Scientist: A loop glutamate stands out at this site, beside exposed strands and a hydrophobic patch. The target is a DUF4279 domain-containing protein from Bacteroidota, and the binder is a nanobody.

The target sequence is: MKKDEQIVEIKFFDFEISHQSISKTLDIEPTGFWKKGETYTVGPIGKEKALIRNNSYWGFGVSRITNNSIGELIKEFIETIVTPRINEIKSISDKCHAEFGVVQYVYEGVNPGLHLNKNQIEILNKCGLSLDIDFYVLQEE

The starting nanobody is: QVQLVESGGGLVQAGGSLRLSCAASGSEYTLYVMGWYRQAPGKQRELVAAINLYGQERYADSVKGRFTLSRDNAKNTVYLQMNSLKPEDTAVYYCNVQILGNYWGQGTQVTVSS

Predicted starting complex, target first:
């Protein structure tokens, strides 16, 4: 029986400062990044297409496979990662596009939905983070 | 609760080599970022090298070209190959896993004598 995959992350795009400066400011190494102008490949093997990154990206997130609520992960991520760094995140987000990302792959059962309480919303707003949500409900035969 | 088991370290003459390893276990999270930090007496802890699951690497300028970080994803193990060691590399080296917070190994002493 396949468990849900959950991802919670902070992401910055279109910044002019260095990736190292973001990492140093947050005291976090990114889980993913790219530089503007970097070439990347999309598409299936044998039909790859080369594209160019039209922006910069720096992201940090956590991922797990679990039957637990994604609300639990959101709470832990905000408390552990975001809340201690509100001013630092804001200093970056003032000068770029910044997101709090939530991704869930649901393989069995009903889509659990998403709930953020008033305090969580206020923290994200103080950080200058918009909310980006990707929920995928997948069915198995 | 991740557990980190470090090995390697020791005393070596300048110009020599050492290889550190760190195996992580017990995490419910995907271990995207693993690496090494170091702290010399009287100095702040500093990043030495980090590597993610996709093989993207970052090195401190002071070790670039001399140290190589590699990763065995199946074993959740990272290896730091330290070549051309200098007395300035003398420090306690800490394995690091970055998930919800930082997790640290106990540290291993590296001493480079002239």
């Amino acid at each position: 029986m396949k468990k849900d995959e959950q991802i919670v992350e902070i992401k910055f795009f279109d910044f002019e400062i260095s990736h190292q400066s973001i990492s140093k400011t947050l005291d976090i190494e990114p889980t993913g990044f790219w530089k503007k102008g970097e070439t990347y490949t999309v598409g299936p093997i044998g039909k790859e297409k080369a594209l160019i990154r039209n922006n910069s990206y720096w992201g940090f997130g956590v991922s797990r496979i679990t039957n637990n609520s994604i609300g639990e992960l959101i709470k832990e991520f905000i408390e552990t990662i975001v809340t201690p760094r509100i001013n630092e995140i804001k200093s970056i987000s003032d000068k770029c596009h910044a997101e709090f990302g939530v991704v869930q792959y649901v393989y069995e059962g009903v889509n659990p939905g998403l709930h953020l309480n008033k305090n969580q919303i206020e923290i994200l707003n103080k950080c200058g983070l918009s909310l980006d949500i990707d929920f995928y409900v997948l069915q198995e035969e | 609760q991740v557990q980190l088991v470090e090995s390697g370290g020791g005393l070596v003459q300048a110009g020599g080599s050492l290889r550190l390893s760190c195996a992580a276990s017990g995490s419910e999270y995907t271990l995207y970022v693993m690496g090494w930090y170091r702290q010399a007496p009287g100095k702040q802890r500093e990043l030495v090298a980090a590597i993610n699951l996709y093989g993207q690497e970052r090195y401190a300028d002071s070790v670039k070209g001399r140290f190589t970080l590699s990763r065995d994803n199946a074993k959740n193990t990272v290896y730091l190959q330290m070549n051309s060691l200098k007395p300035e590399d003398t420090a306690v080296y800490y394995c690091n896993v970055q998930i919800l917070g930082n997790y640290w190994g106990q540290g291993t002493q590296v001493t480079v004598s002239s």

Numbering is sequential along each chain, with no antibody scheme. How do the two meet?

Colleague: That glutamate, target Glu29, touches binder Ala50 and Arg58 in CDR2 and Gln98 in CDR3, while CDR1 lies along the target's strands. Structures and outcomes alike are computed, so each verdict reflects a modelled interface rather than a measurement. Each design is built on the running best and compared with it.

Scientist: What happens with Val33Leu in CDR1 and Gln56Trp in CDR2?

Colleague: The pair is expected to reduce affinity sharply. Binder Val33 originally rests on target Thr31, while binder Gln56 lies against target Phe33 and hydrogen-bonds to its backbone. The larger side chains may not fit, but the design has no reliable binding geometry to inspect.

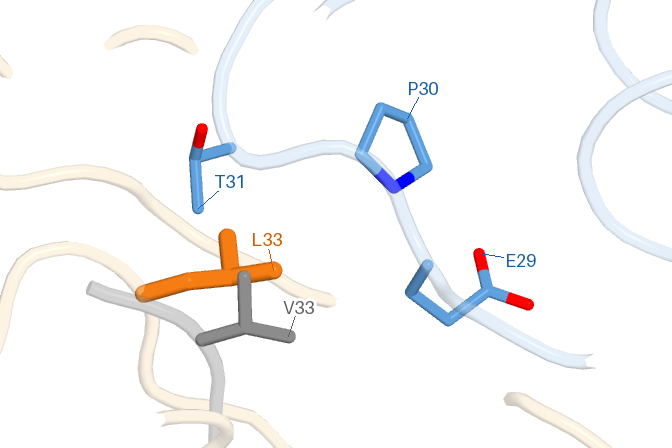
Val33Leu near target Glu29, Pro30 and Thr31, with the old side chain gray, the new one orange and target residues blue. Dashes in these pictures mark polar contacts in a single prediction; the text counts only contacts that most of the models share.

Scientist: And Tyr32Phe with Val33Glu, both in CDR1?

Colleague: These are also expected to reduce affinity greatly. Both original residues touch target Thr31, and the tyrosine reaches target Ser63 too. The new complex is uncertain, though an acid placed near target Glu29 could be repelled.

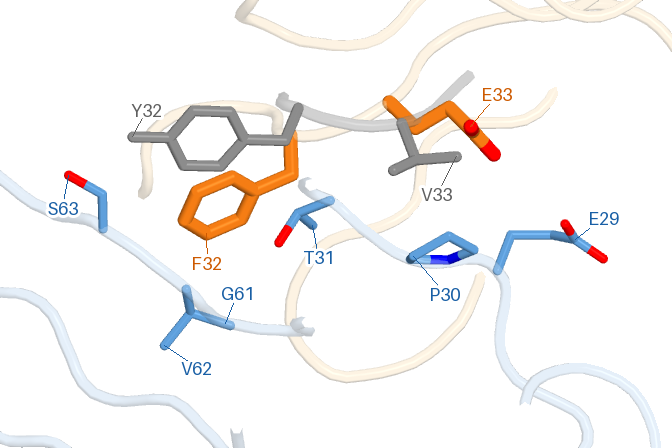
Tyr32Phe and Val33Glu near target Glu29, Thr31 and Ser63.

Scientist: What about Ala50Pro in CDR2?

Colleague: It is expected to enhance affinity, and becomes the running best. Proline sits against target Glu29, as alanine does. Binder framework residue Leu47 gains packing on that glutamate while binder Arg58 loses it, and binder Thr30 stops packing against target Ser63. The rigid ring may favor a better local fit.

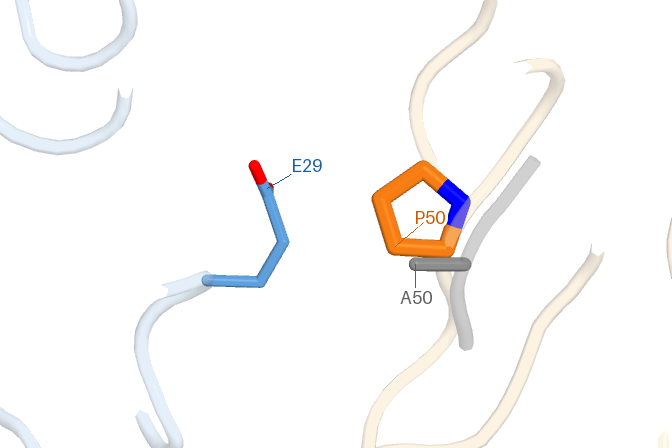
Ala50Pro beside target Glu29.

Scientist: How do Tyr32Arg in CDR1 and Leu100Gly in CDR3 fare?

Colleague: A large reduction in affinity is expected. Binder Leu100 covers target Val62, Glu76 and Phe77, and glycine has no side chain to do that job. This is a plausible cause, but the binder cannot be placed reliably and the arginine may contribute.

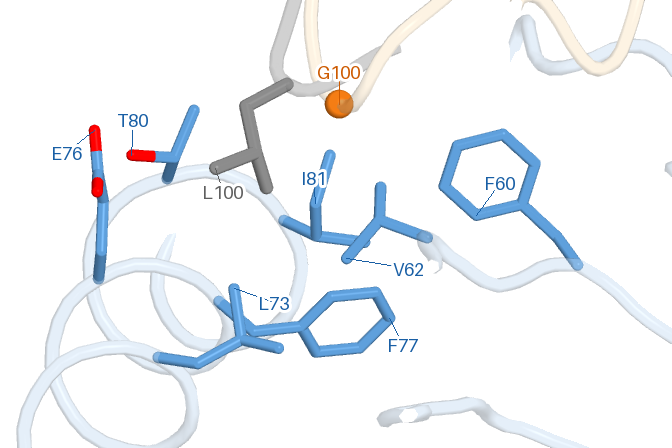
Leu100Gly, overlaid on the earlier design's pose, near target Val62, Glu76 and Phe77.

Scientist: What does Val33His do alone?

Colleague: It is expected to reduce affinity severely. The binder's valine fits against target Glu29 and Thr31, whereas histidine yields no dependable arrangement. As a single replacement, it suggests that this spot has little tolerance for a larger, polar ring.

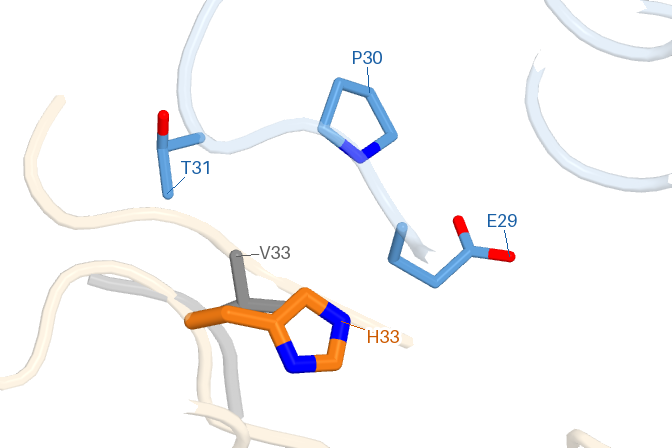
Val33His beside target Glu29, Pro30 and Thr31.

Scientist: Suppose CDR1 takes Tyr29Phe and Tyr32Asn?

Colleague: Together they are expected to enhance affinity, and both carry forward. Binder Phe29 keeps the tyrosine's contacts with target Val62, Arg64 and Leu73, so the ring seems sufficient there. Binder Asn32 gives up the packing against target Thr31 and Ser63. Meanwhile, binder Thr30 gains a hydrogen bond to that serine, and binder Asn52 settles against that threonine. Neither replacement can take the credit alone.

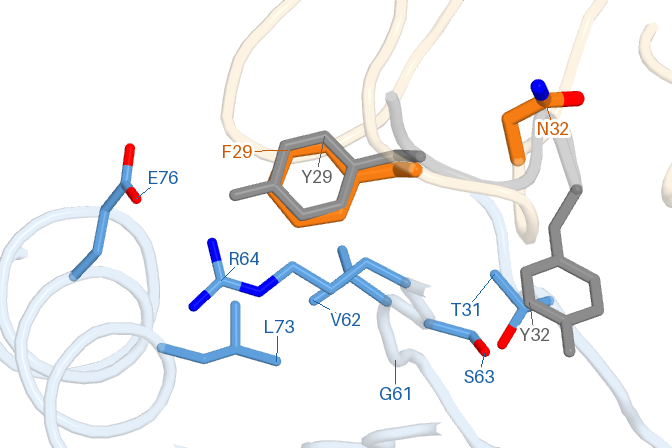
Tyr29Phe and Tyr32Asn with target Thr31, Val62, Ser63, Arg64 and Leu73.

Scientist: What of Asn52Thr and Gln56Met in CDR2?

Colleague: This design is expected to reduce affinity. The original amides hydrogen-bond to the target backbone, binder Asn52 at target Thr31 and binder Gln56 at target Phe33. The replacements still touch those residues, and methionine adds target Gly32, but both bonds disappear. Packing apparently does not make up for them.

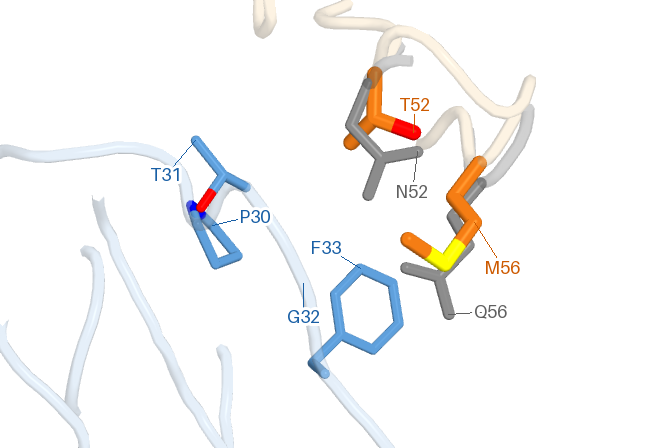
Asn52Thr and Gln56Met along target Thr31, Gly32 and Phe33.

Scientist: And Leu31Tyr in CDR1 with Asn52Asp?

Colleague: They are expected to reduce affinity markedly. Binder Leu31 has no consistent contact at this stage, while binder Asn52 bonds to the backbone of target Thr31. Aspartate has a similar shape but adds charge and lacks the amide's hydrogen-bond donor. That could matter, as could tyrosine's bulk, but the modelled complex is too uncertain to say.

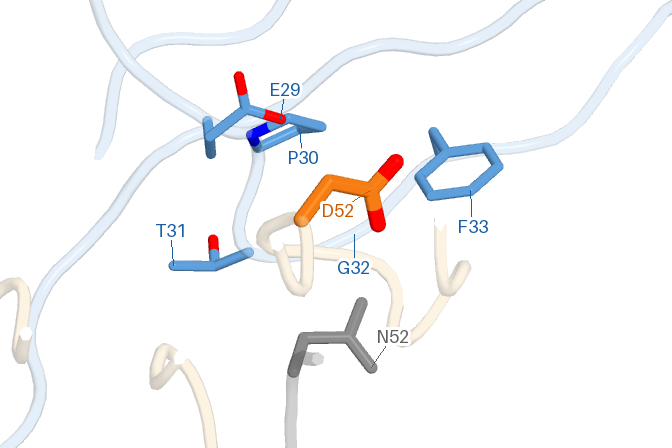
Asn52Asp, overlaid on the earlier design's pose, near target Glu29, Thr31 and Phe33.

Scientist: How about Val33Ile with Leu100Val?

Colleague: Conservative as they are, they are expected to reduce affinity steeply. Binder Val33 meets target Thr31, and binder Leu100 now spans target Val62, Glu76, Phe77 and Ile81. No trustworthy placement emerges afterward. Isoleucine may crowd one spot, or valine fall short of the other.

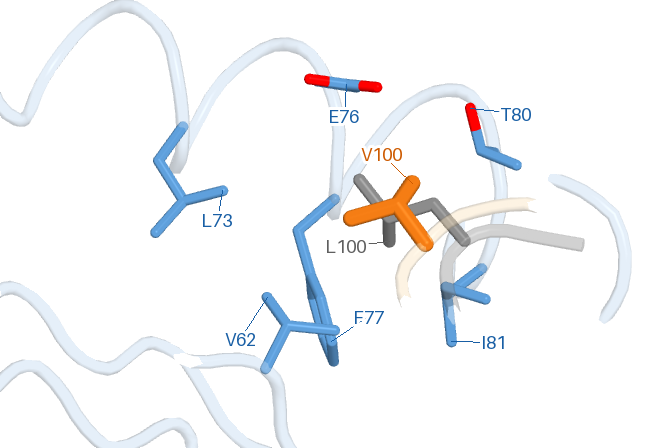
Leu100Val near target Val62, Glu76, Phe77 and Ile81.

Scientist: What follows from Thr30Leu in CDR1 with Leu100Gly?

Colleague: Affinity is expected to be much reduced. Binder Leu30 touches target Ser63 but loses both of threonine's hydrogen bonds to it, and the glycine only grazes the hydrophobic patch. Binder Glu28 loses its salt bridge to target Arg64, and binder Phe29 leaves target Val62 and Arg64. A new backbone hydrogen bond between binder Leu31 and target Ser63 seems insufficient compensation.

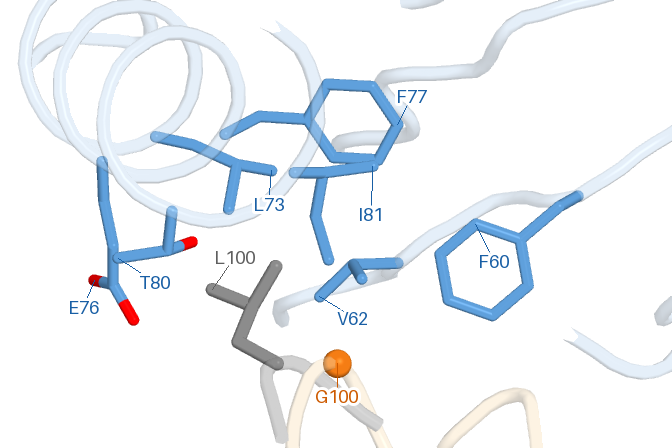
Leu100Gly near target Phe60, Val62, Phe77 and Ile81.

Scientist: And Thr30Ile with Leu31Ala?

Colleague: These are expected to reduce affinity. Isoleucine keeps the backbone pairing with target Ser63 and packs against it, but loses the additional hydrogen bond, presumably for want of a hydroxyl. Binder Glu28 gains packing on target Arg64. Neither leucine nor alanine at binder position 31 makes a stable contact here, though that replacement may still count.

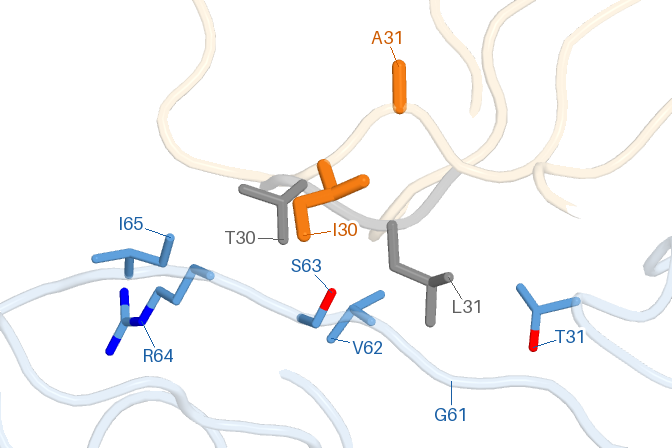
Thr30Ile and Leu31Ala near target Val62, Ser63 and Arg64.

Scientist: What about Glu57Thr in CDR2 and Gly101Ile in CDR3?

Colleague: They are expected to enhance affinity, giving a new running best. Binder Gly101 only brushes target Thr80, binder Glu57 has no lasting contact, and neither new residue holds one. Binder Leu100 even loses target Ile81. The contacts do not explain this gain.

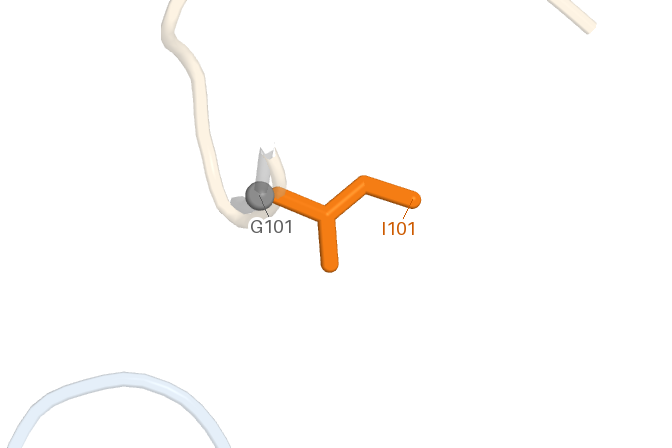
Gly101Ile, with no target residue close enough to be drawn.

Scientist: How does Leu100Trp do?

Colleague: Tryptophan is expected to reduce affinity. It keeps leucine's contacts and adds target Leu73, Thr80 and Ile81, but binder Phe29 loses its hold on target Val62 and Leu73. The two rings may compete for one patch, so that wider coverage by one costs the other.

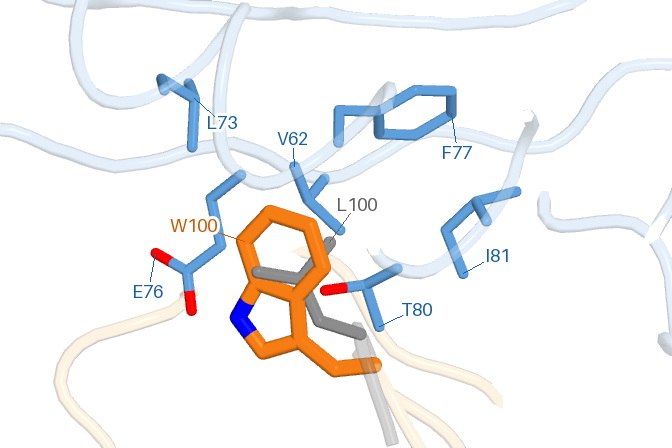
Leu100Trp among target Val62, Leu73, Phe77, Thr80 and Ile81.

Scientist: What if Leu31Ala comes with Asn52Phe?

Colleague: That is expected to reduce affinity substantially. In the current running best, binder Leu31 nestles against target Thr31, Gly61, Val62 and Ser63. Alanine would shrink that contact, and phenylalanine cannot make asparagine's bond to the target backbone. Both explanations are inferences, since the design finds no convincing orientation.

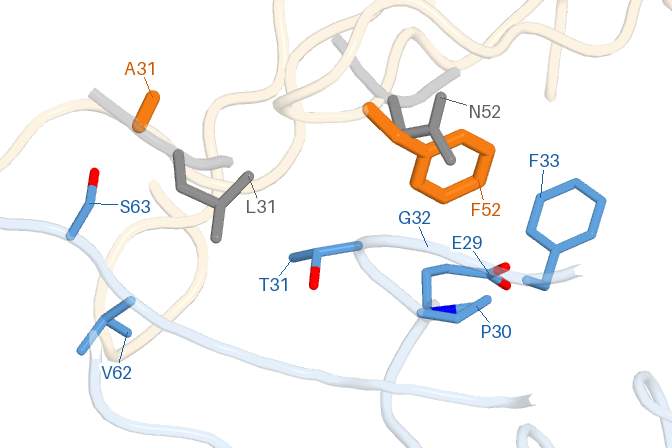
Asn52Phe and Leu31Ala near target Thr31, Phe33, Val62 and Ser63.

Scientist: And Glu28Asp in CDR1 with Asn52Gly?

Colleague: Reduced affinity is expected. Binder Glu28 by now only skims target Ser63 and Arg64, and aspartate is similarly peripheral. Glycine loses the hydrogen bond to target Thr31 and nearly all the packing, making it the likelier cause.

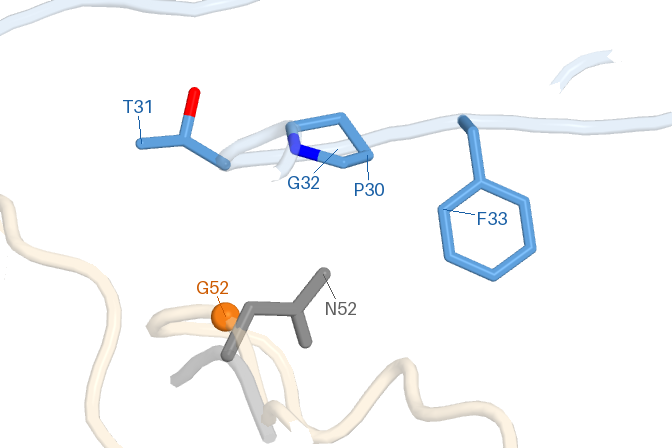
Asn52Gly beside target Pro30, Thr31 and Phe33.

Scientist: What does Asn52Gln do by itself?

Colleague: It is expected to reduce affinity. The longer amide lies against target Thr31 and Phe33, but its backbone partner shifts from target Thr31 to Pro30. Binder Val33 also loses contact with target Glu29. Reach appears to matter here as well as chemistry.

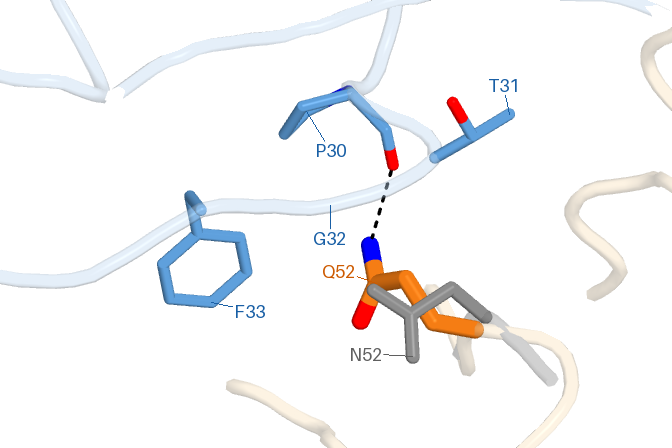
Asn52Gln beside target Pro30, Thr31 and Phe33.

Scientist: And Leu31Ala with Asn52Leu?

Colleague: The combination is expected to reduce affinity drastically. Leucine is roughly asparagine's size but cannot replace its hydrogen bond to target Thr31, while alanine offers less surface to the target's strands. With no credible complex, their shares remain unknown.

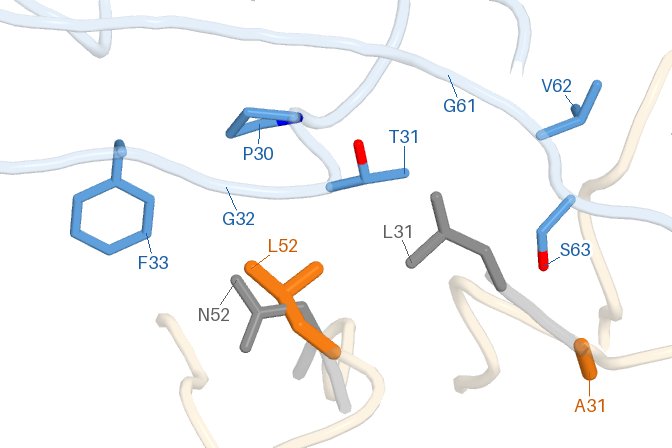
Asn52Leu and Leu31Ala near target Thr31, Gly61, Val62 and Ser63.

Scientist: Which design is best overall?

Colleague: The one carrying Tyr29Phe, Tyr32Asn, Ala50Pro, Glu57Thr and Gly101Ile. Together these are expected to enhance affinity greatly over the start, and the interface is predicted with confidence.

Its sequence is: QVQLVESGGGLVQAGGSLRLSCAASGSEFTLNVMGWYRQAPGKQRELVAPINLYGQTRYADSVKGRFTLSRDNAKNTVYLQMNSLKPEDTAVYYCNVQILINYWGQGTQVTVSS

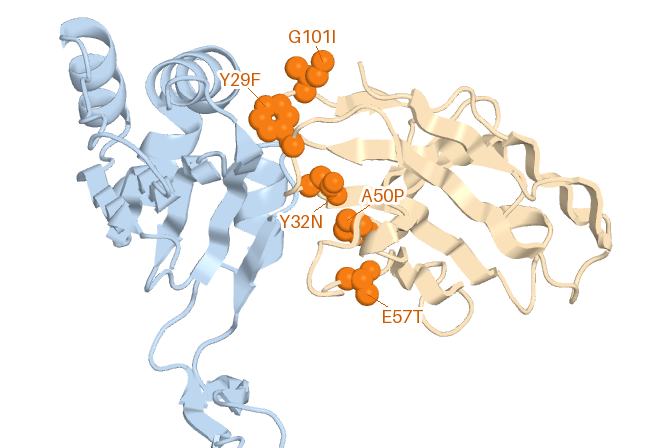
The whole final complex, with the target pale blue, the binder pale orange and side chains that differ from the start as orange spheres.

Scientist: So what does this target want from a binder?

Colleague: The predictions favor enclosing target Glu29 with binder Val33, Leu47, Pro50 and Gln98, plus a salt bridge from binder Arg58. Along the strands, they favor well-placed hydrogen bonds: binder Thr30 to target Ser63, and binder Asn52 and Gln56 to the backbone of target Thr31 and Phe33. Around target Val62, they favor hydrophobic side chains that share the space, namely binder Phe29, Leu31 and Leu100.

They disfavor enlarging or charging binder Val33, lengthening or removing the amide of binder Asn52, dropping the hydroxyl of binder Thr30, and making binder Leu100 smaller or much larger. Among the losses, only Val33His, Asn52Gln and Leu100Trp are seen in isolation, so the other cautions rest on paired replacements and are less certain.